# Designing a minibinder against an Actinomycetes DinB family protein

This site on a DinB family protein from Actinomycetes poses a problem of mixed chemistry. Nonpolar side chains lie among charged and polar ones, across both helices and loops, so a binder has to cover greasy surface while compensating any polar group that it cuts off from water.

The target sequence is: MVPGFDEADRPALLAALEYQRASVRSIVDGLSEEDWHTSVVPSGWTPAGLVTHLGGAERHWTCDVILADDPGHPFDEDFGDEPYDPDAPFVIDWASSKVLTYYRDQARQTDQMLAVTALDAAPRGRHGTAAGDQPMSVREIVLHLIEETAAHSGHLEIARELLDGKTRLGLR

The starting design, a minibinder of 81 residues, is: GVDWEKLRKEFSEAFDEPDEVIALAIAPNRFIKENGLQKQSYEINDYFYGILAKYFKKGDLRDFRDEIVDDLIELFKKFAN

Computed backbone of the complex, before any changes:
Amino acid sequence: MVPGFDEADRPALLAALEYQRASVRSIVDGLSEEDWHTSVVPSGWTPAGLVTHLGGAERHWTCDVILADDPGHPFDEDFGDEPYDPDAPFVIDWASSKVLTYYRDQARQTDQMLAVTALDAAPRGRHGTAAGDQPMSVREIVLHLIEETAAHSGHLEIARELLDGKTRLGLR
Amino acid sequence: GVDWEKLRKEFSEAFDEPDEVIALAIAPNRFIKENGLQKQSYEINDYFYGILAKYFKKGDLRDFRDEIVDDLIELFKKFAN
């Protein structure tokens, strides 16, 4: 048993986050490269774009919000030079293996930080520009990551069925 | 060059903050940017958190301030050269 935090909810919160990440990985397992980059919705997001976005969400909440600093990632040069467009769909021209590597890297770094950080710790940075958009604690950040990953897992599950007919209904 | 005295002081002073892990983690990110090590950022952070986890298994990180600072300085010296 590791000496550590006296936080009764920590095991459940961390398990819930990993459960959602595992769901994401399971839903996309076996997708063809073509389907990874095919949108089934008018807005245009693709599985590759959405999974990369989930890695970006973990990075944003840990680096930009908790630490107020982001050291970068080896793949940063590969995001391209297009001007930022908040209305653009989640898309990326990366092989699926690179998308999954990026997601795993960010998730692992989140877990490493959380293993030694109190859930009641106060972040040094901020999310958004309005006072009402700020998280109150690391715990609230973990809750947000669970919610966001679960929502996008649902989006991916529908997309998976539309793309190649595979479903996981009843497995989770 | 890297100002090792300044970095050691930053690490040591981080233990005086209420959330010492968050305070400690800022220095690796700054070191990476200041030394052009962005391609190694994930590896450096992996070792950084590995050091913290090693001492966290033994008890309160604050009780291991000097040992942690020594290990962190040695880590960053490996990447500075």

All structures here are predicted, and every judgment of binding is computed from their interfaces rather than measured. Each variant is made from the best design so far and compared with it.

## Helices 2 and 3 and the loop between them

The first variant carries Tyr49Arg, in helix 3 of the binder, where the tyrosine lies against the target's Gln112, Met113 and Val116. What this substitution produces is much weaker predicted binding. No reliable bound arrangement emerges, so the arginine's contacts are unknown. A flexible, charged side chain is probably a poor replacement for an aromatic ring over methionine and valine.

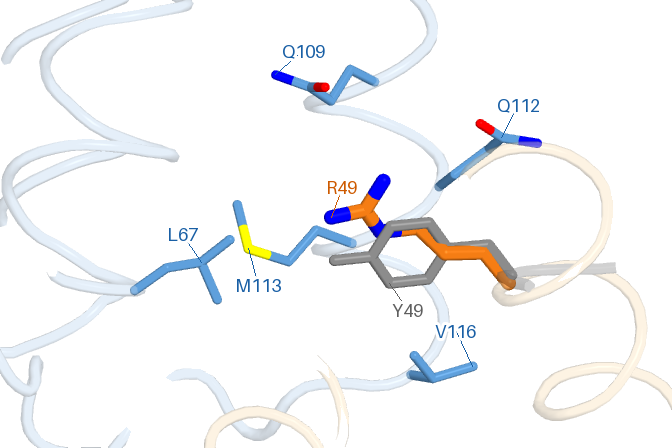
Tyr49Arg is shown with the old side chain in gray, the new one in orange, and the target's Leu67, Gln109, Gln112, Met113 and Val116 in blue. In every panel, a dashed line is a polar contact in that particular model; the description keeps to bonds found in a majority of the models.

Lys39Tyr replaces a binder loop residue that forms a salt bridge with the target's Glu77. What it does, basically, is reduce modelled binding. The tyrosine still reaches Glu77 through a hydrogen bond, but a neutral hydroxyl presumably offers the carboxylate less than a positive charge does.

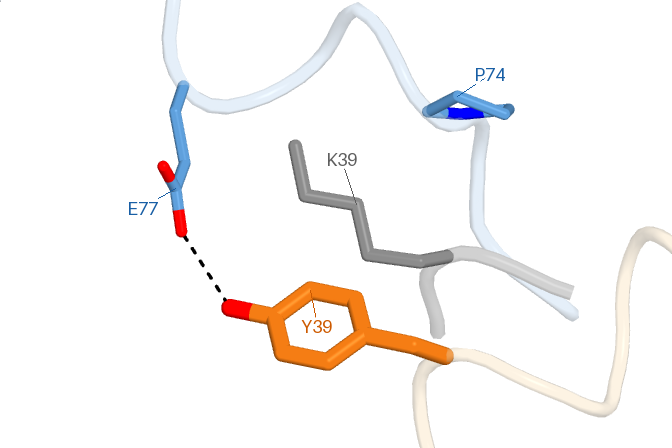
Lys39Tyr is shown beside the target's Pro74 and Glu77.

Ile26Asp alters helix 2, where the isoleucine rests against the target's Arg124. It is likely a large setback, and the binder can no longer be placed with confidence. Although aspartate can pair with arginine, the result suggests that nonpolar contact matters more here. Aspartate is also poorly suited to a helix.

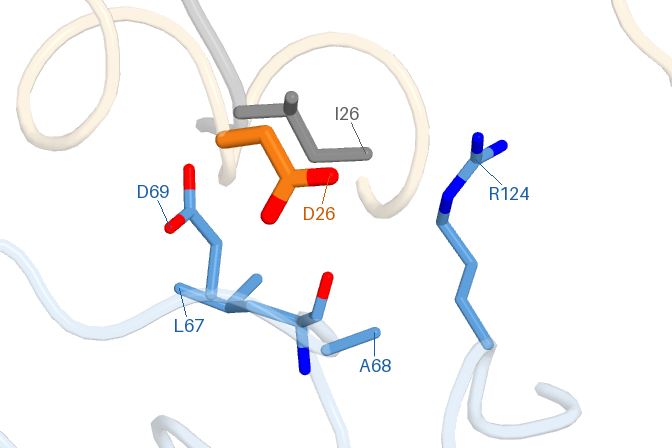
Ile26Asp is overlaid on the earlier design's pose, with the target's Leu67, Ala68, Asp69 and Arg124.

Lys58His changes a helix 3 residue that only grazes the target's Pro3. Here is what it does to this binder: it keeps predicted affinity about the same. Histidine makes equally marginal contact, consistent with a position that contributes little. The starting design remains the best design so far.

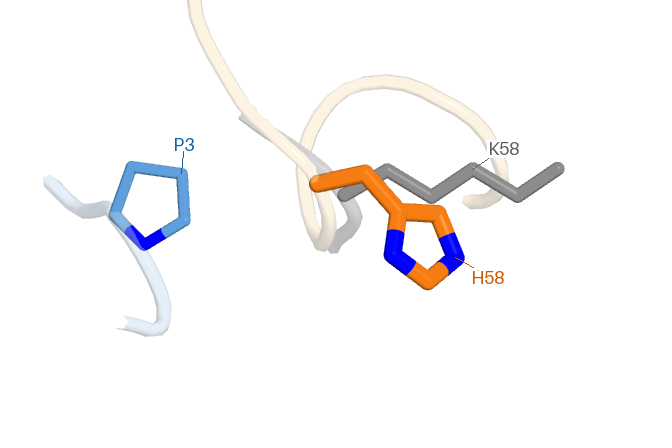
Lys58His is shown near the target's Pro3.

## Polar contacts and their neighbors

Asp19Val and Asp46Thr are made together. The binder's Asp19, in a loop, touches the target's Ala121 and hydrogen-bonds to the backbone of Ala122. Asp46, in helix 3, forms a salt bridge with the target's Arg108 and a hydrogen bond with Gln112. What the pair produces is weaker computed binding. Val19 has no lasting contact, and Thr46 only brushes Arg108 and Gln112. The lost salt bridge is a plausible cause, but this variant cannot separate the substitutions.

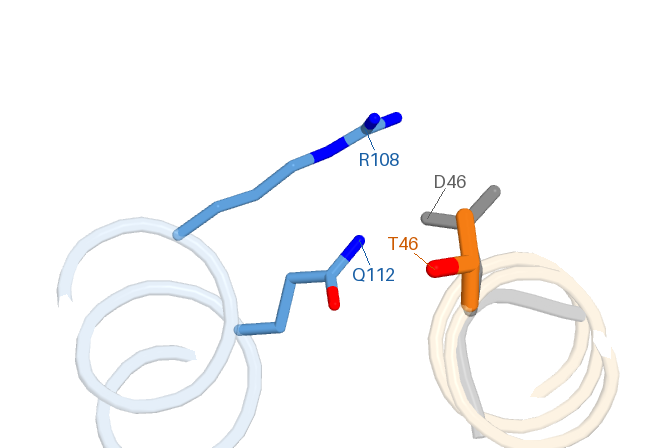
Asp46Thr is shown with the target's Arg108 and Gln112.

Asn29Lys replaces a helix 2 residue that sits against the target's Asp69 and Pro71 and hydrogen-bonds to the Asp69 backbone. Its basic effect is to reduce predicted binding. The lysine lies along the target's Leu67 and Asp69, without the hydrogen bond or the Pro71 contact, while the binder's Tyr42 gains contact with the target's Pro74. The long side chain may fit this target loop less well than a compact one.

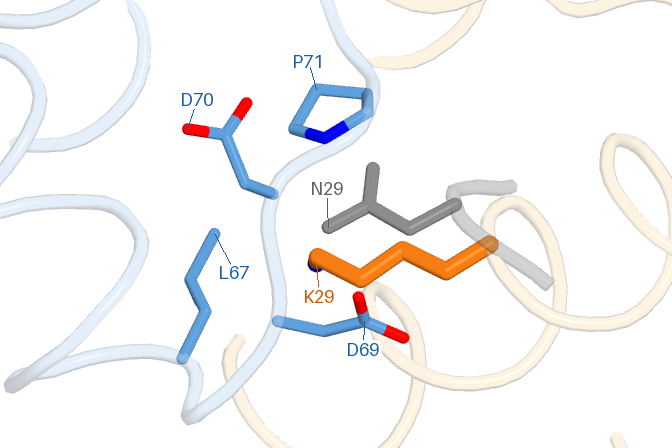
Asn29Lys is shown with the target's Leu67, Asp69, Asp70 and Pro71.

The next variant combines Lys39Tyr with Tyr49His, changing both the lysine paired with the target's Glu77 and the ring covering its Gln112, Met113 and Val116. The combination is likely a large setback, and it yields no dependable pose. Lys39Tyr alone costs less, which suggests that the smaller, more polar histidine adds to the damage.

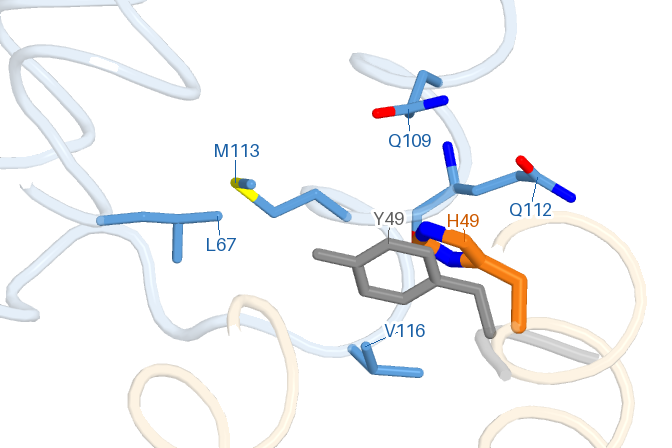
Tyr49His is overlaid on the earlier design's pose, with the target's Leu67, Gln109, Gln112, Met113 and Val116.

Asp19Ser changes only the loop residue that meets the target's Ala121 and the backbone of Ala122. Here is its effect: computed affinity stays about the same. Serine makes glancing contact with Ala121 and loses the hydrogen bond, so that bond appears dispensable. The substitution is not carried forward.

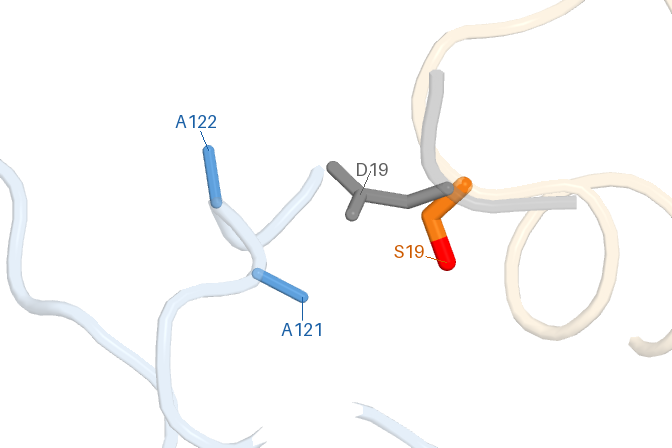
Asp19Ser is shown beside the target's Ala121 and Ala122.

Asp19Ala alters the same loop residue, this time alongside Asn45Glu in helix 3, where the asparagine lightly touches the target's Pro71 and Gln109. What these substitutions produce is far weaker predicted binding, with no trustworthy pose to inspect. Because serine is tolerated at position 19, suspicion falls on the longer, charged Glu45, although neither substitution is tested alone.

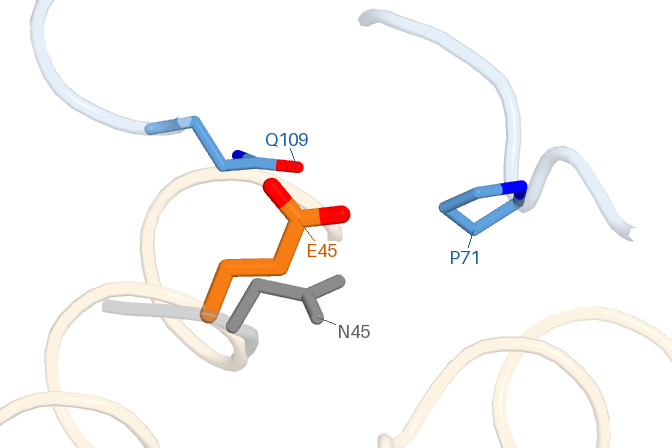
Asn45Glu is overlaid on the earlier design's pose, with the target's Pro71 and Gln109.

Asp19Tyr puts a ring in place of the residue beside the target's Ala121 and Ala122, while Arg30Gly removes a helix 2 side chain that just reaches its Asp69. In essence, the pair reduces modelled binding. Tyr19 now lies against the target's Phe5, and Gly30 stays in marginal contact with Asp69. The bulky ring may shift the binder, or glycine may loosen the helix.

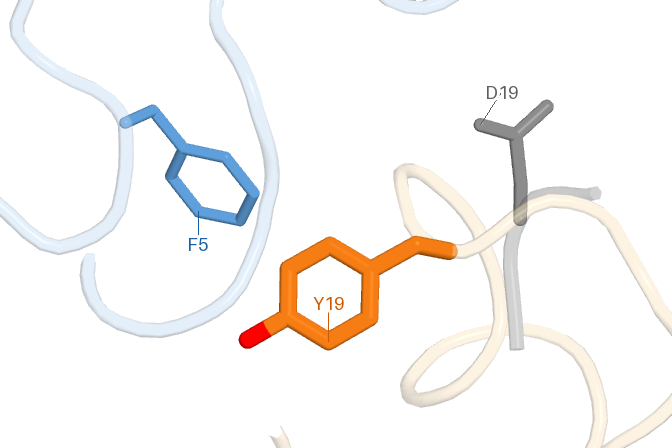
Asp19Tyr is shown near the target's Phe5, with the old binder overlaid on the new pose.

## The rim of the interface

Lys57Glu reverses the charge of a helix 3 residue that skims the target's Val2 and Pro3. It is likely an improvement, and this variant replaces the starting design as the best design so far. Glu57 has no persistent target contact, but the binder's Tyr42 now touches the target's Pro74. That contact also appears with the unfavorable Asn29Lys, so it does not explain the gain by itself.

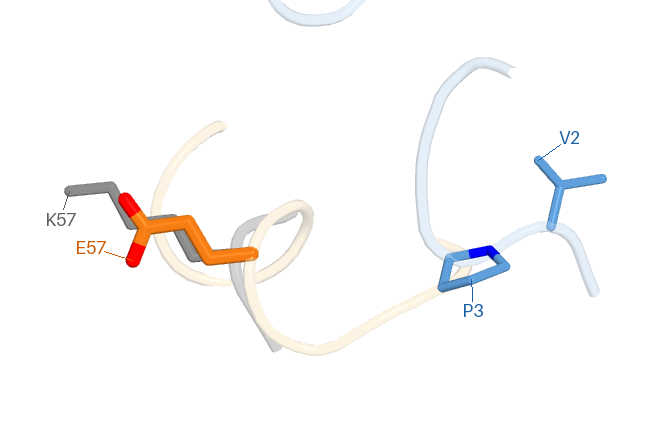
Lys57Glu is shown near the target's Val2 and Pro3.

With Glu57 in place, Arg30Lys conserves the charge of the residue at the fringe of the target's Asp69. Here is what it does to this binder: it lowers predicted affinity. The lysine's own contact is just as faint, but the binder's Asp19 and Asn29 lose their hydrogen bonds to the target backbone, and its Tyr42 loses contact with the target's His73. Arginine may therefore support the bound arrangement indirectly, and it is retained.

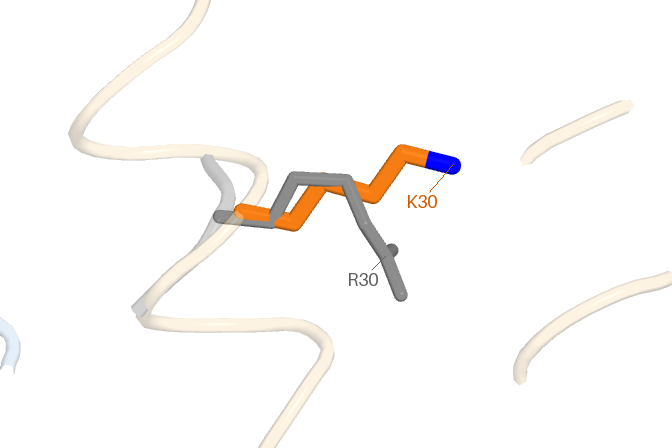
Arg30Lys is shown with no target residue close enough to be drawn.

Glu20His, in helix 2, and Gln40Lys, in the loop before helix 3, change residues that have no stable contact with the target. What they produce together is tighter predicted binding, and both are carried forward. Neither new residue engages the target, but the binder's Gln38 meets the target's Gly72, and its Asp46 adds a hydrogen bond to the target's Gln109. A more positive net charge might suit the site's acidic loop, though neither substitution can be credited individually.

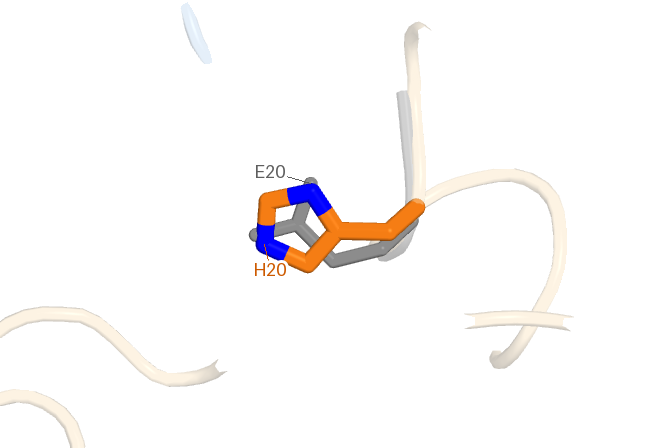
Glu20His is shown with no target residue near enough to appear.

## The helix 3 contact with the target's Phe5 and Val116

Phe56His exchanges the binder ring that lies against the target's Gly4, Phe5 and Val116. What it does, basically, is leave modelled binding about as it was. Histidine keeps the Val116 contact and hydrogen-bonds to the backbone of the target's Ala115, which may offset its departure from Gly4 and Phe5. Phe56 stays in the best design so far.

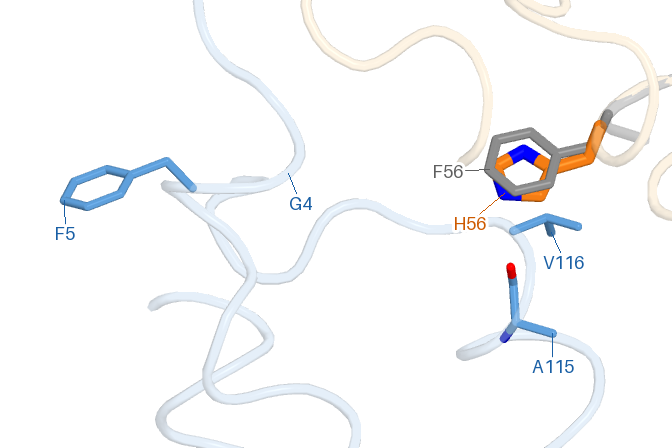
Phe56His is shown with the target's Gly4, Phe5, Ala115 and Val116.

Phe56Asp replaces that same ring, and Asp19Ser again changes the residue beside the target's Ala121 and Ala122. The pair is likely a large setback. Asp56 retains only Val116, and Ser19 scarcely reaches either alanine. Elsewhere, the binder's Gln38 leaves the target's Gly72, while its Lys33 and Lys39 gain hydrogen bonds to the target backbone at Asp70 and Pro74, respectively. Since Asp19Ser is neutral in the starting design, the probable cause is a carboxylate against nonpolar surface where either ring is accepted.

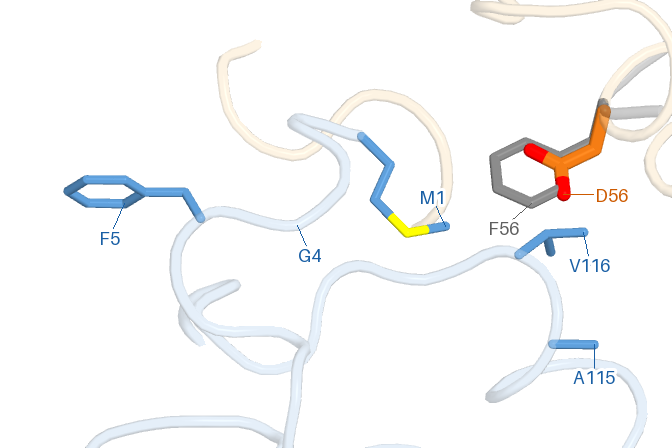
Phe56Asp is shown with the target's Met1, Gly4, Phe5, Ala115 and Val116.

## Helix 2 and the target loop around Pro71

Pro28Lys replaces a helix 2 proline that makes no sustained contact with the target. Here is its effect on the binder: it raises predicted affinity, and the variant becomes the best design so far. Lys28 also stays clear of the target. However, the binder's Asn45 now rests against and hydrogen-bonds to the target's Gln109, which also bonds to the backbone of the binder's Tyr42. Proline lacks the amide hydrogen used in helical bonding, so replacing it may let the helices settle more favorably.

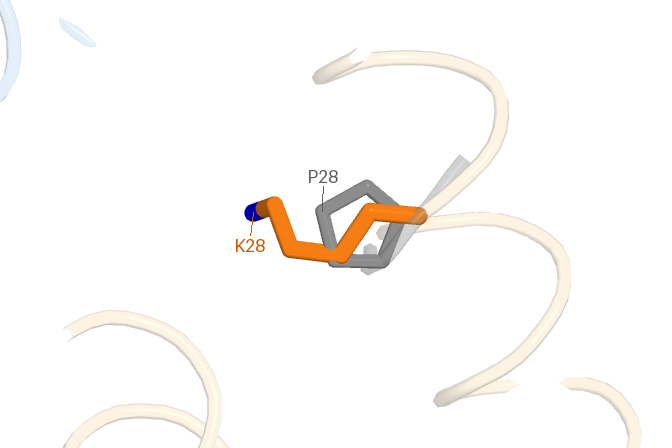
Pro28Lys is shown with no target residue within drawing distance.

Asn29Asp puts a charge on the binder residue that touches the target's Pro71 and hydrogen-bonds to its Asp69 backbone. It is likely a wash, and it is not kept. Aspartate loses the hydrogen bond but preserves the Pro71 contact. Taken with Asn29Lys, this suggests that a compact fit against the proline matters more than the bond.

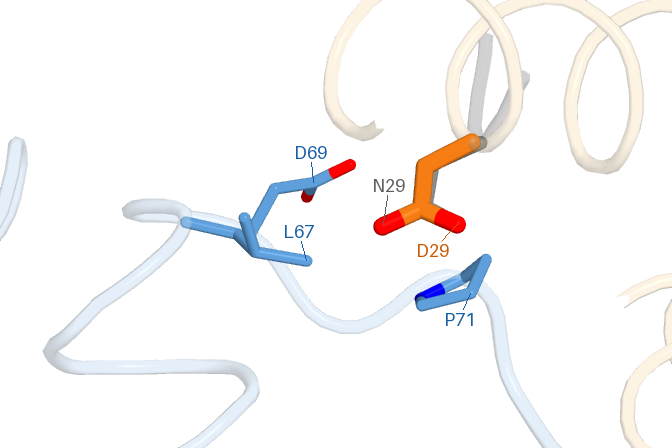
Asn29Asp is shown with the target's Leu67, Asp69 and Pro71.

Val21Phe enlarges a helix 2 residue that touches the target's Val116, and Gln38Tyr replaces a loop residue lying against its Pro71. What the pair produces is much weaker computed binding. Phe21 contacts the target's Phe5 and Val116, and Tyr38 hydrogen-bonds to its Glu77. Meanwhile, the binder's Phe56 loses Val116, and its Asp19 and Tyr42 lose their hydrogen bonds to the target's Ala122 and Gln109, respectively. One or both rings may be making new contacts by displacing established ones.

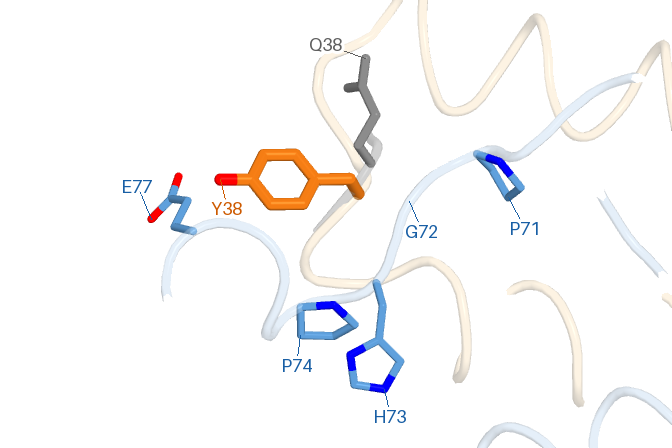
Gln38Tyr is shown with the target's Pro71, Gly72, His73, Pro74 and Glu77.

## The whole interface

The best design overall carries Glu20His, Pro28Lys, Gln40Lys and Lys57Glu. It is predicted to bind far better than the starting design, and its interface is modelled with confidence. None of the new side chains holds a steady contact with the target, so their benefit appears to be indirect.

Its sequence is: GVDWEKLRKEFSEAFDEPDHVIALAIAKNRFIKENGLQKKSYEINDYFYGILAKYFEKGDLRDFRDEIVDDLIELFKKFAN

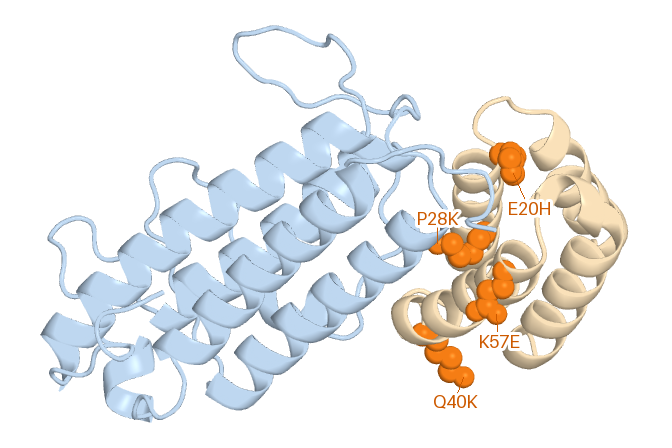
The final complex is shown with the target in pale blue, the binder in pale orange, and side chains that differ from the start as orange spheres.

The predictions favor a binder that covers the target's nonpolar patches with nonpolar or aromatic side chains. The binder's Tyr49 lies over the target's Met113 and Val116, with Val21, Leu52 and Phe56 of the binder also gathered around that valine. Position 56 accepts histidine as well. Ile22, Ala25 and Ile26 of helix 2 cover the target's Leu67, and both isoleucines reach its Arg124.

Around these patches, the favored design matches charges: the binder's Lys39 and Lys33 pair with the target's Glu77 and Asp69, and its Asp46 and Glu17 pair with the target's Arg108 and Arg124. The binder's Tyr42 and Asn45 hydrogen-bond to the target's Gln109. Binder position 29 suits a compact asparagine or aspartate, position 19 accepts aspartate or serine, and position 30 does better with arginine than with lysine.

The predictions disfavor arginine at binder position 49, aspartate at 26 and probably at 56, lysine at 29, and tyrosine at 39. Paired substitutions also cast doubt on histidine at 49, glutamate at 45, threonine at 46, and added bulk at 21 and 38. Overall, they favor preserving the contact face while adjusting the residues just outside it.